# Designing a nanobody against alkaline shock protein 23

The target is bacterial alkaline shock protein 23: MVNVADYTNKNLGKVEIAPEVLSVIAIIATSEAEGISGHFADLKNTNLEKINHKNFNKLLKIDAKEEGINIDVYCSLKHGTKISKAASNIQSAIFNSIKTMTAIELNQINVHITHITVEK

The starting nanobody, numbered sequentially along its chain: EVQLVESGGGLVQAGGSLRLSCAASGFTLSRSFTYWYRQAPGKEREWVAAIDLLGYTYYADSVKGRFTISRDNSKNTVYLQMNSLKPEDTAVYYCNVNAFRLGSGPYDYWGQGTQVTVSS

Predicted starting complex, target first:
Amino acid sequence: MVNVADYTNKNLGKVEIAPEVLSVIAIIATSEAEGISGHFADLKNTNLEKINHKNFNKLLKIDAKEEGINIDVYCSLKHGTKISKAASNIQSAIFNSIKTMTAIELNQINVHITHITVEK
Amino acid sequence: EVQLVESGGGLVQAGGSLRLSCAASGFTLSRSFTYWYRQAPGKEREWVAAIDLLGYTYYADSVKGRFTISRDNSKNTVYLQMNSLKPEDTAVYYCNVNAFRLGSGPYDYWGQGTQVTVSS
Repeated sequence: MVNVADYTNKNLGKVEIAPEVLSVIAIIATSEAEGISGHFADLKNTNLEKINHKNFNKLLKIDAKEEGINIDVYCSLKHGTKISKAASNIQSAIFNSIKTMTAIELNQINVHITHITVEK
Repeated sequence: EVQLVESGGGLVQAGGSLRLSCAASGFTLSRSFTYWYRQAPGKEREWVAAIDLLGYTYYADSVKGRFTISRDNSKNTVYLQMNSLKPEDTAVYYCNVNAFRLGSGPYDYWGQGTQVTVSS
């Protein structure tokens, strides 16, 4: 259970944000990255209310520790994508989406490129 | 272009009710966090309520049980139902929407405000 109220700086007081809210933000941010493939790519233009975040339990992990909130993302990229640039863009998208929407500053965002997909 | 328009403010006697609206155009509220803030003369702007992209709602202690935030995605509008109003609730109420897009940066949209005046 993630108790994230203490991490926000939007002056909300002690508000507990449900972990699935952070997950959905990160899933959306990842899905919009250039070069993304696989399950995350299937979400482009999906209605948010119909996203089943349970399908991403193995691909996105949120860990709240004393030093802050860490996220690990496991994703694939299309053949020919510059891996280091795509990983950096995914990190930035997740960090800034969560910070902008919730004021939470994530501690670590680890992007794991698990495989490269052939075109399609 | 993105526009937020608040409405529904006015003069009401203590104990009365008002419903504020924040209608968005050029932007989809269901992919963002929407906040209500208020600012009384000579005071700092303070947070009142929020609704997240999954529909969870959050309230400041001073309004809990009296105010209800909601969203109608089909009308791209967020509401603040204010019941049991007190003179202390007198303020300009602002709608604030936060979103992020990779490549464009953060978006922090504010409406122009709607005045709520609660007389004793």

All structures and binding effects here are model predictions, and experiments might show something different.

## 1. What does glutamate do at position 58?

Y58->E makes the nanobody far less likely to bind, by the model. In the parent, this CDR2 tyrosine rests against V15 and I17 on a target strand, while the mutant has no reliable docked structure. A charged carboxylate is probably a poor replacement for a ring covering greasy side chains.

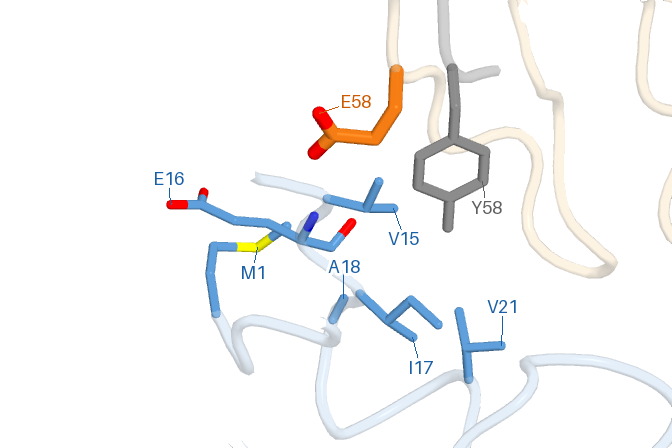
Y58->E near target V15, E16 and I17, with the old side chain gray, the new one orange and target residues blue. Throughout, dashed lines are the polar contacts of just the one model drawn; the text goes by what most predictions agree on, which may be fewer bonds.

## 2. How does valine compare with asparagine at 98?

N98->V brings a large predicted gain and becomes the parent. The CDR3 asparagine contacts target T100, whereas valine also reaches M101, so a nonpolar group may fit this helix better. CDR1 shifts too: the binder's R31 gives up its salt bridge to target E32 and hydrogen-bonds to the backbone of target L48.

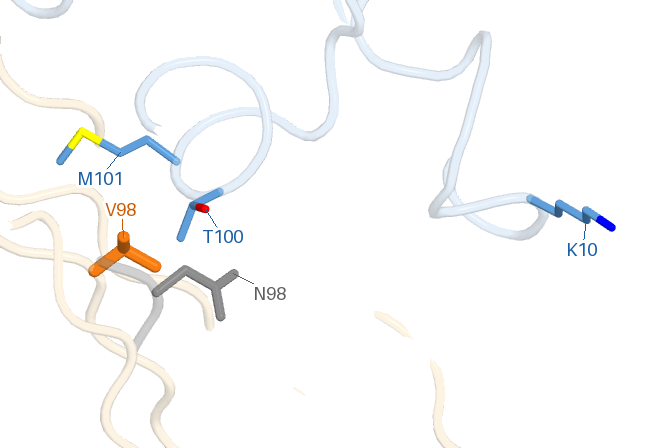
N98->V with target K10, T100 and M101.

## 3. What happens when all three CDRs change?

Y35->N/L54->V/G103->L is expected to be a much weaker binder, and the model cannot place it convincingly. The parent's Y35 hydrogen-bonds to the backbone of target M101, L54 lies against target E20 and V21, and G103 grazes target E32. Shortening the first two could leave gaps, but no single substitution can be blamed.

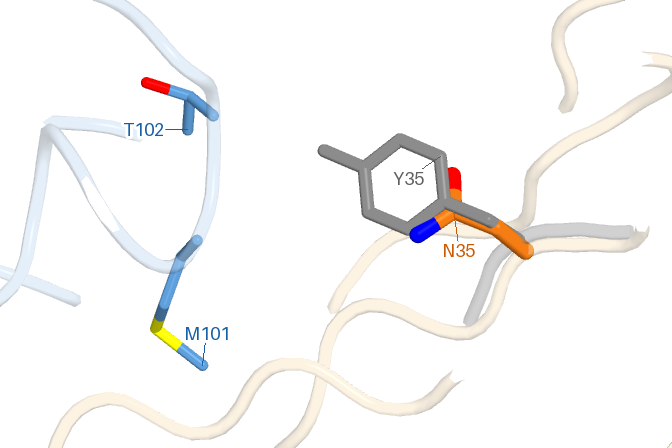
Y35->N laid onto the parent's pose, with target M101 and T102.

## 4. How do an isoleucine and two aspartates fare?

Predicted binding is weaker with R31->I/S104->D/G105->D. Isoleucine keeps contact with target L48 and E49 but loses the arginine's hydrogen bonds to the backbone there. In CDR3, position 104 loses its backbone hydrogen bond to target E32, and both aspartates add negative charge near that glutamate. Either effect could contribute.

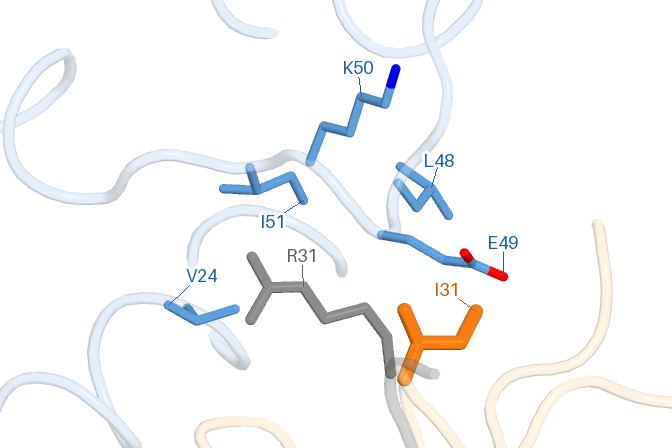
R31->I with target V24, L48, E49 and I51.

## 5. What about asparagine at 32?

S32->N is predicted to be very harmful. Both residues only brush target M101, and although the binder's S104 loses its hydrogen bond to target E32, the contacts hardly explain so large an effect. The small serine may help CDR1 hold its shape.

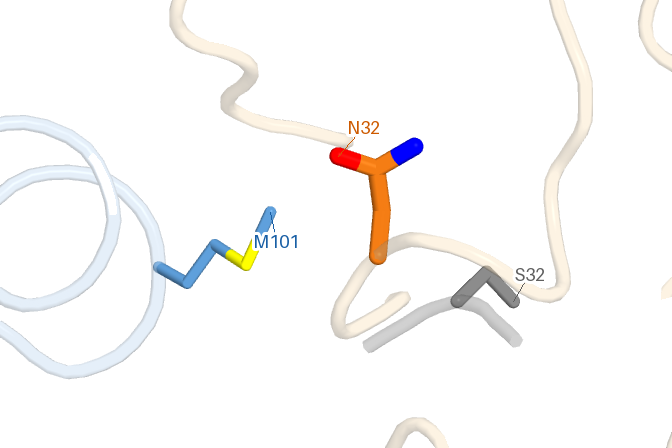
S32->N beside target M101.

## 6. Does proline or valine suit position 106?

P106->V leaves predicted binding about the same, so proline stays. Either compact, nonpolar CDR3 residue sits against target S97, T100 and M101. Nearby, the binder's F100 picks up target A29 while its S104 loses the bond to target E32, and such changes may offset each other.

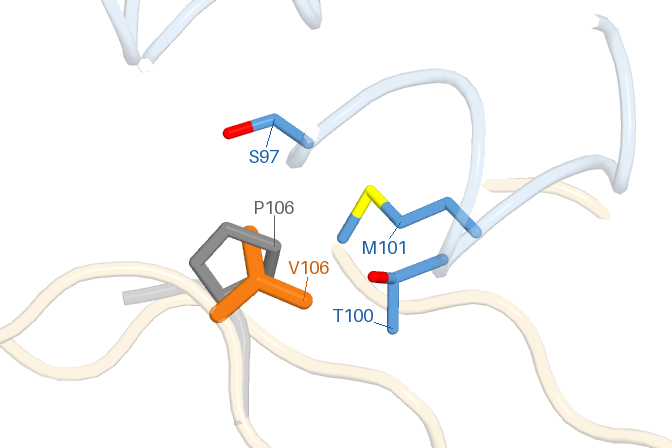
P106->V against target S97, T100 and M101.

## 7. What does proline do at 103?

G103->P is a predicted loss. Glycine's faint contact with target E32 disappears, as does the neighboring hydrogen bond from the binder's S104. Proline restricts backbone angles and may bend this version of CDR3 unfavorably.

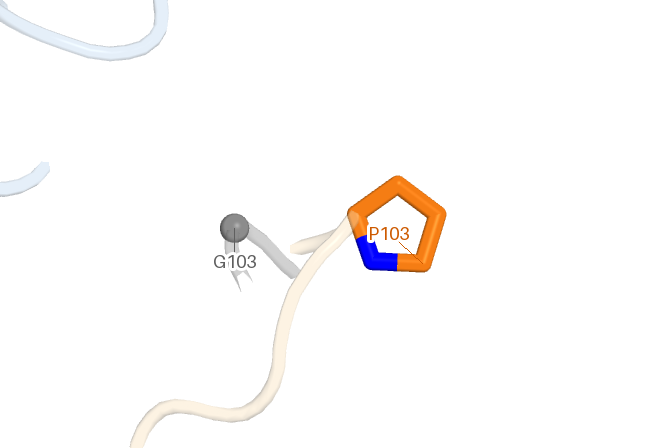
G103->P, with the old binder laid onto the new pose and no target residue close enough to draw.

## 8. How does glutamate at 58 fare in this parent?

With V98 in place, Y58->E is again expected to be a far weaker binder. The tyrosine's packing against target V15 and I17 gives way to an uncertain complex. The improvement in CDR3 apparently cannot make up for it.

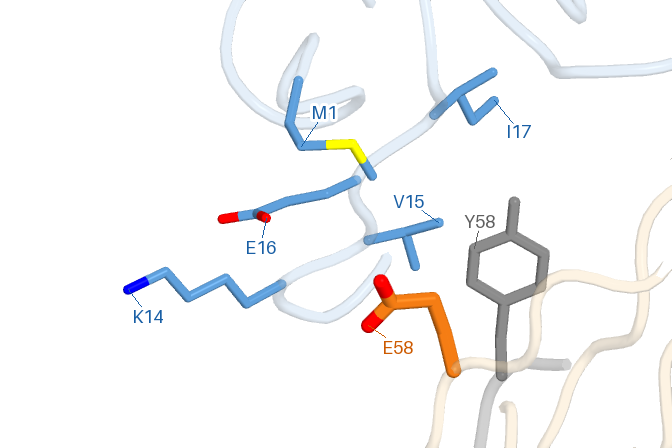
Y58->E near target K14, V15, E16 and I17.

## 9. What does aspartate at 105 do alone?

G105->D is predicted to be harmful. Glycine lightly contacts target E32 and S97, while aspartate skims target A93 and N96 instead. Repulsion from E32 or lost flexibility could be responsible, and this substitution may account for some of the loss in mutant 4.

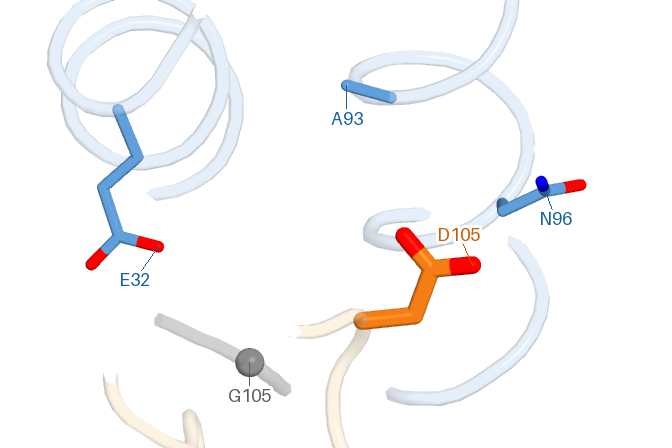
G105->D with target E32, A93 and N96.

## 10. What comes of two basic residues and a proline in CDR3?

V98->K/L102->R/G103->P is expected to be a stronger binder, and all three substitutions carry forward. L102 has no consistent partner, but arginine packs against target K44 and L48 and hydrogen-bonds to the backbone of target L43, K44 and T46. Lysine keeps valine's contacts with target T100 and M101, and proline remains marginal beside target E32.

The arginine is a plausible source of the gain, especially as the proline was unfavorable alone, but no mutant isolates it.

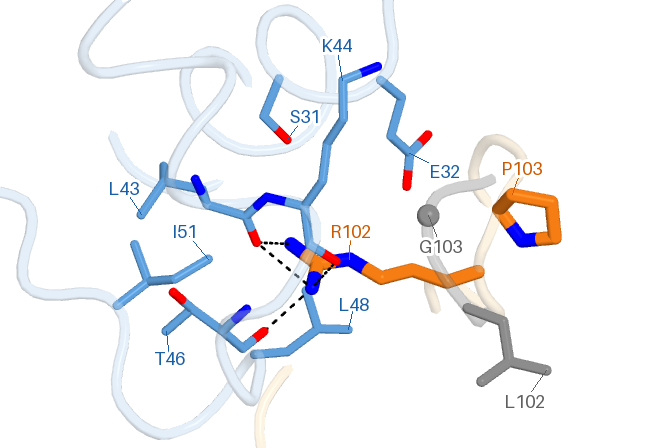
L102->R/G103->P with target E32, L43, K44, T46 and L48.

## 11. Does the hydroxyl of Y35 matter?

Y35->F is predicted to be harmless but no improvement, and tyrosine stays. Phenylalanine cannot make the hydrogen bond to target M101's backbone and retains only slight contact there. That bond seems dispensable, at least while the ring remains.

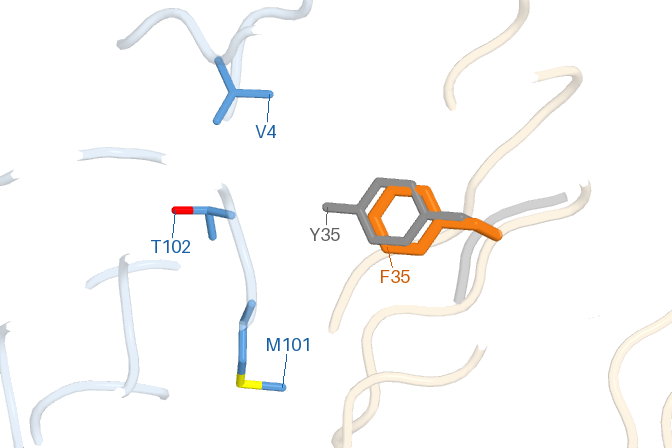
Y35->F with target V4, M101 and T102.

## 12. How does glutamine compare with proline at 103?

The P103->Q mutant is less likely to bind, by the model. Proline's light touch on target E32 vanishes, and the binder's L53 loses target M101. With so little direct contact at 103, loop shape is a likelier explanation: proline may suit CDR3 now that R102 is next door.

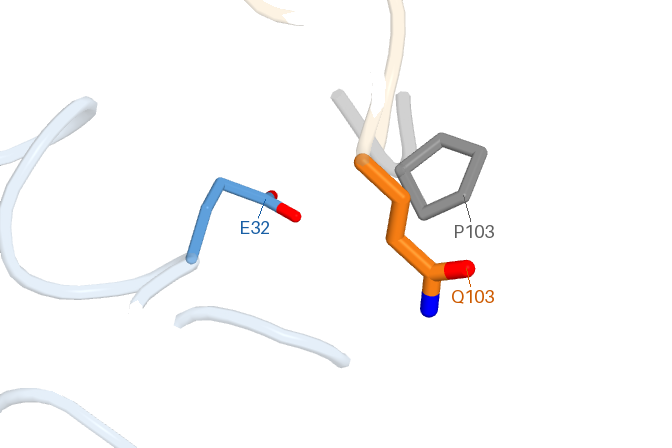
P103->Q near target E32.

## 13. What happens with alanine at 52?

D52->A produces a large predicted loss, with no dependable binding pose. The CDR2 aspartate's only listed partner is target V21, which does little to explain the result. It may also organize the loop that presents the binder's L53, L54 and Y56.

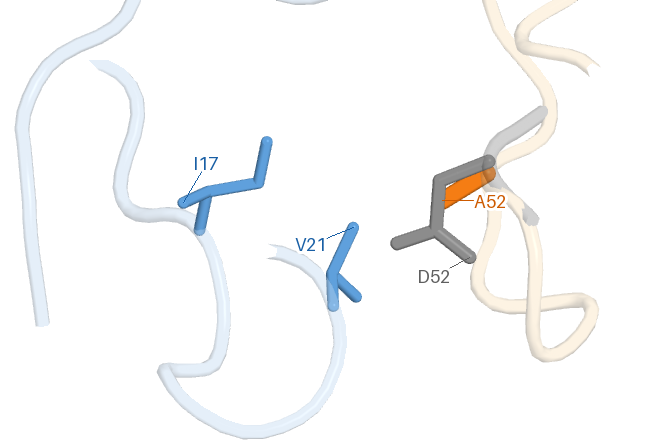
D52->A laid onto the parent's pose, with target I17 and V21.

## 14. How does valine at 106 behave in the current CDR3?

This time P106->V is predicted to be helpful, and the mutant becomes the parent. Valine contacts the same target residues as proline: S97, T100 and M101. The differences lie elsewhere, as the binder's F100 reaches target A29 and its R102 forms a salt bridge with target E32. Releasing the proline may let the loop settle around an arginine that mutant 6 lacked.

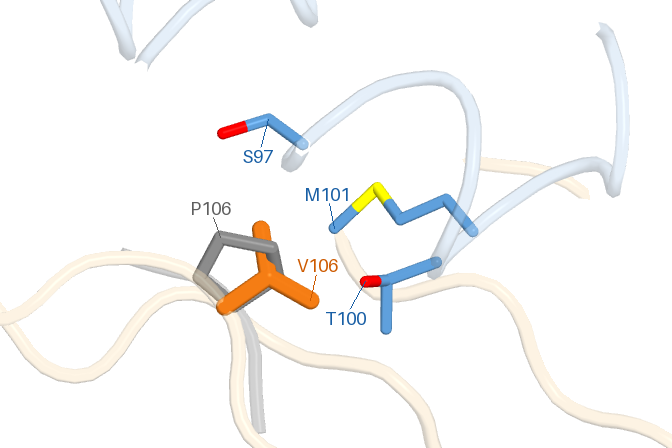
P106->V with target S97, T100 and M101.

## 15. What do larger CDR2 residues do alongside valine at 98?

Predicted binding is much weaker for L53->W/L54->M/K98->V, which finds no trustworthy pose. The parent's L53 fits against target V24, I25 and M101, its L54 against target E20, V21 and V24, and its K98 against target T100 and M101. Valine served well at 98 earlier, so crowding in CDR2 is the more likely cause, though it is not tested separately.

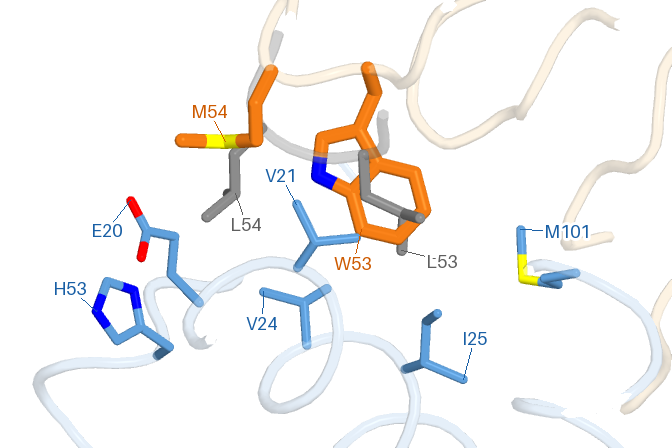
L53->W/L54->M with target E20, V21, V24, I25 and M101.

## 16. What about methionine in CDR2 with a more acidic CDR3?

L53->M/R102->Q/P103->D is far less likely to bind, by the model. Methionine preserves leucine's partners, and aspartate, like proline, only grazes target E32. Glutamine, however, loses the arginine's salt bridge to E32 and its hydrogen bonds to the backbone of target L43 and T46. That loss probably matters, perhaps compounded by the new negative charge.

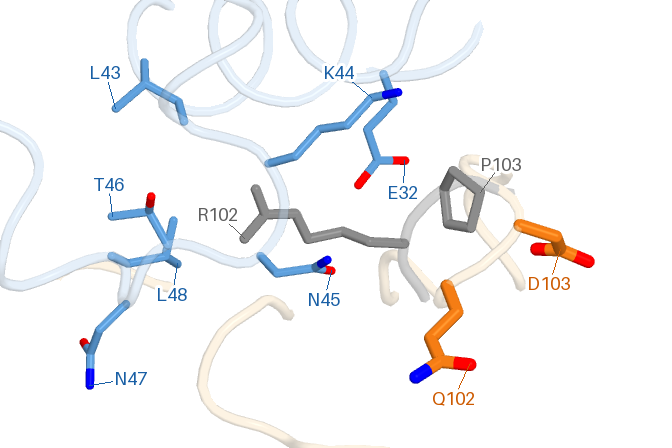
R102->Q/P103->D with target E32, L43, K44, T46 and L48.

## 17. How do two asparagines and a tyrosine fare?

R31->N/Y56->N/F100->Y is a large predicted loss. N31 holds target L48 but lets go of V24, E49 and I51. N56 loses the tyrosine's hydrogen bond to target E20 and scarcely reaches target A18 and V21. The binder's Y100 gains a hydrogen bond to target I25's backbone but loses target A29 and S97. Coverage shrinks at all three sites, so the cost may be shared.

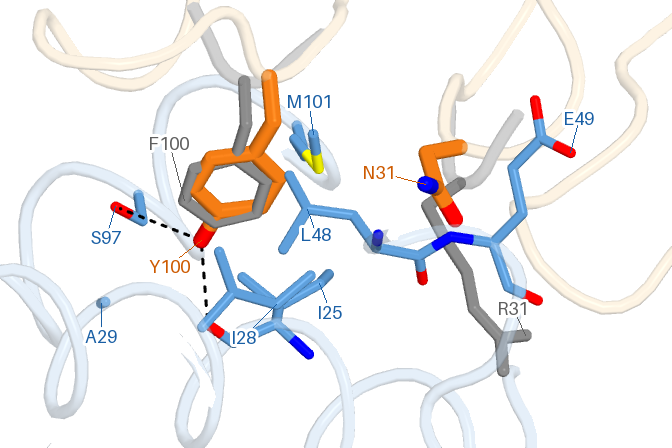
F100->Y/R31->N with target I25, I28, A29, L48, E49 and M101.

## 18. What happens with bulkier residues at 52 through 54?

D52->Y/L53->M/L54->F is expected to be a much weaker binder. Tyrosine moves from target V21 to I17, methionine trades target I25 and M101 for V21, and phenylalanine keeps leucine's partners. Since the alanine at 52 also fared badly, losing the aspartate may matter as much as the added bulk.

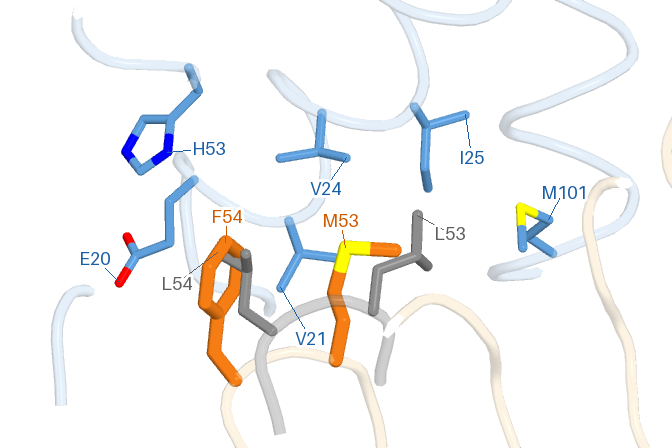
L54->F/L53->M with target E20, V21, V24, I25 and M101.

## 19. What does lysine do at position 58?

Y58->K is predicted to be harmful, so tyrosine stays. Lysine merely skims target V15 and E16 and loses I17, while the binder's L54 and Y56 also shed contacts. With both charges disfavored here, the ring's broad nonpolar face is probably what counts.

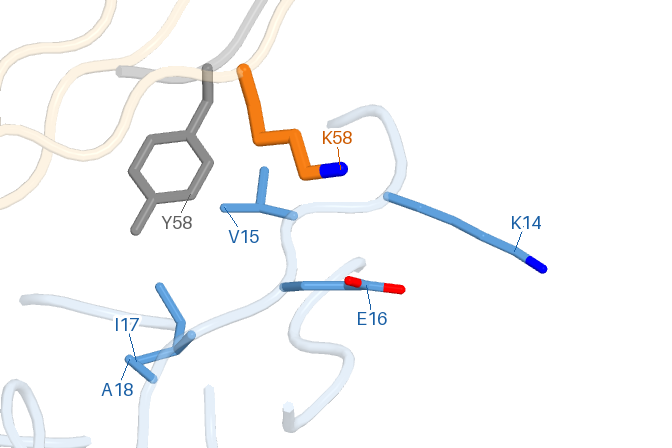
Y58->K with target V15, E16 and I17.

## Which design comes out best?

Mutant 14 is the best overall, carrying N98->K/L102->R/G103->P/P106->V relative to the start. Its predicted binding is far stronger, and its interface is modelled with confidence.

Its sequence is: EVQLVESGGGLVQAGGSLRLSCAASGFTLSRSFTYWYRQAPGKEREWVAAIDLLGYTYYADSVKGRFTISRDNSKNTVYLQMNSLKPEDTAVYYCNVKAFRRPSGVYDYWGQGTQVTVSS

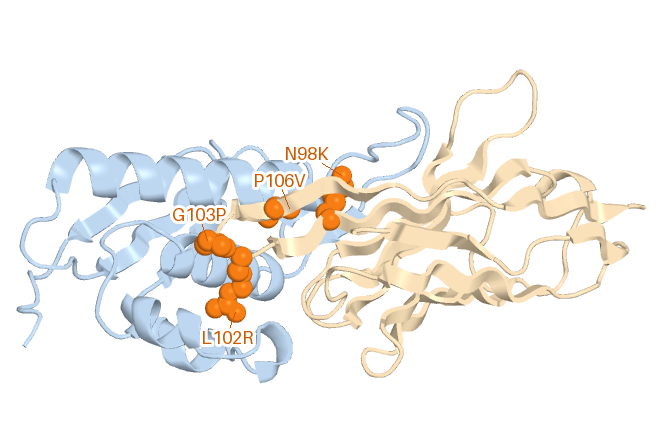
The whole final complex, with the target pale blue, the binder pale orange and side chains that differ from the start as orange spheres.

## What does this target want from a binder?

The predictions favor nonpolar coverage of the target's strand and helices. On the binder, that means an aromatic Y58 over target V15 and I17, leucines at 53 and 54 around target V24, and F100 against target I25, I28, A29 and M101. The binder's F33, Y56 and framework W47 extend this surface. Beside target T100 and M101, valine beats asparagine at 98, and lysine is accommodated there, perhaps through its long carbon chain.

At the polar edge, the favored design uses long arginines: R31 reaches the backbone of target L48 and I51, and R102 links target E32 with the backbone of L43 and T46. The evidence for both comes from combined substitutions. P103 and V106 appear useful in the loop containing R102, although neither helps in the earlier one.

The models argue for keeping the binder's S32 and D52 despite their modest contacts. They disfavor charge at 58, acidic residues in CDR3 near target E32, and combinations that enlarge the side chains at 52 through 54.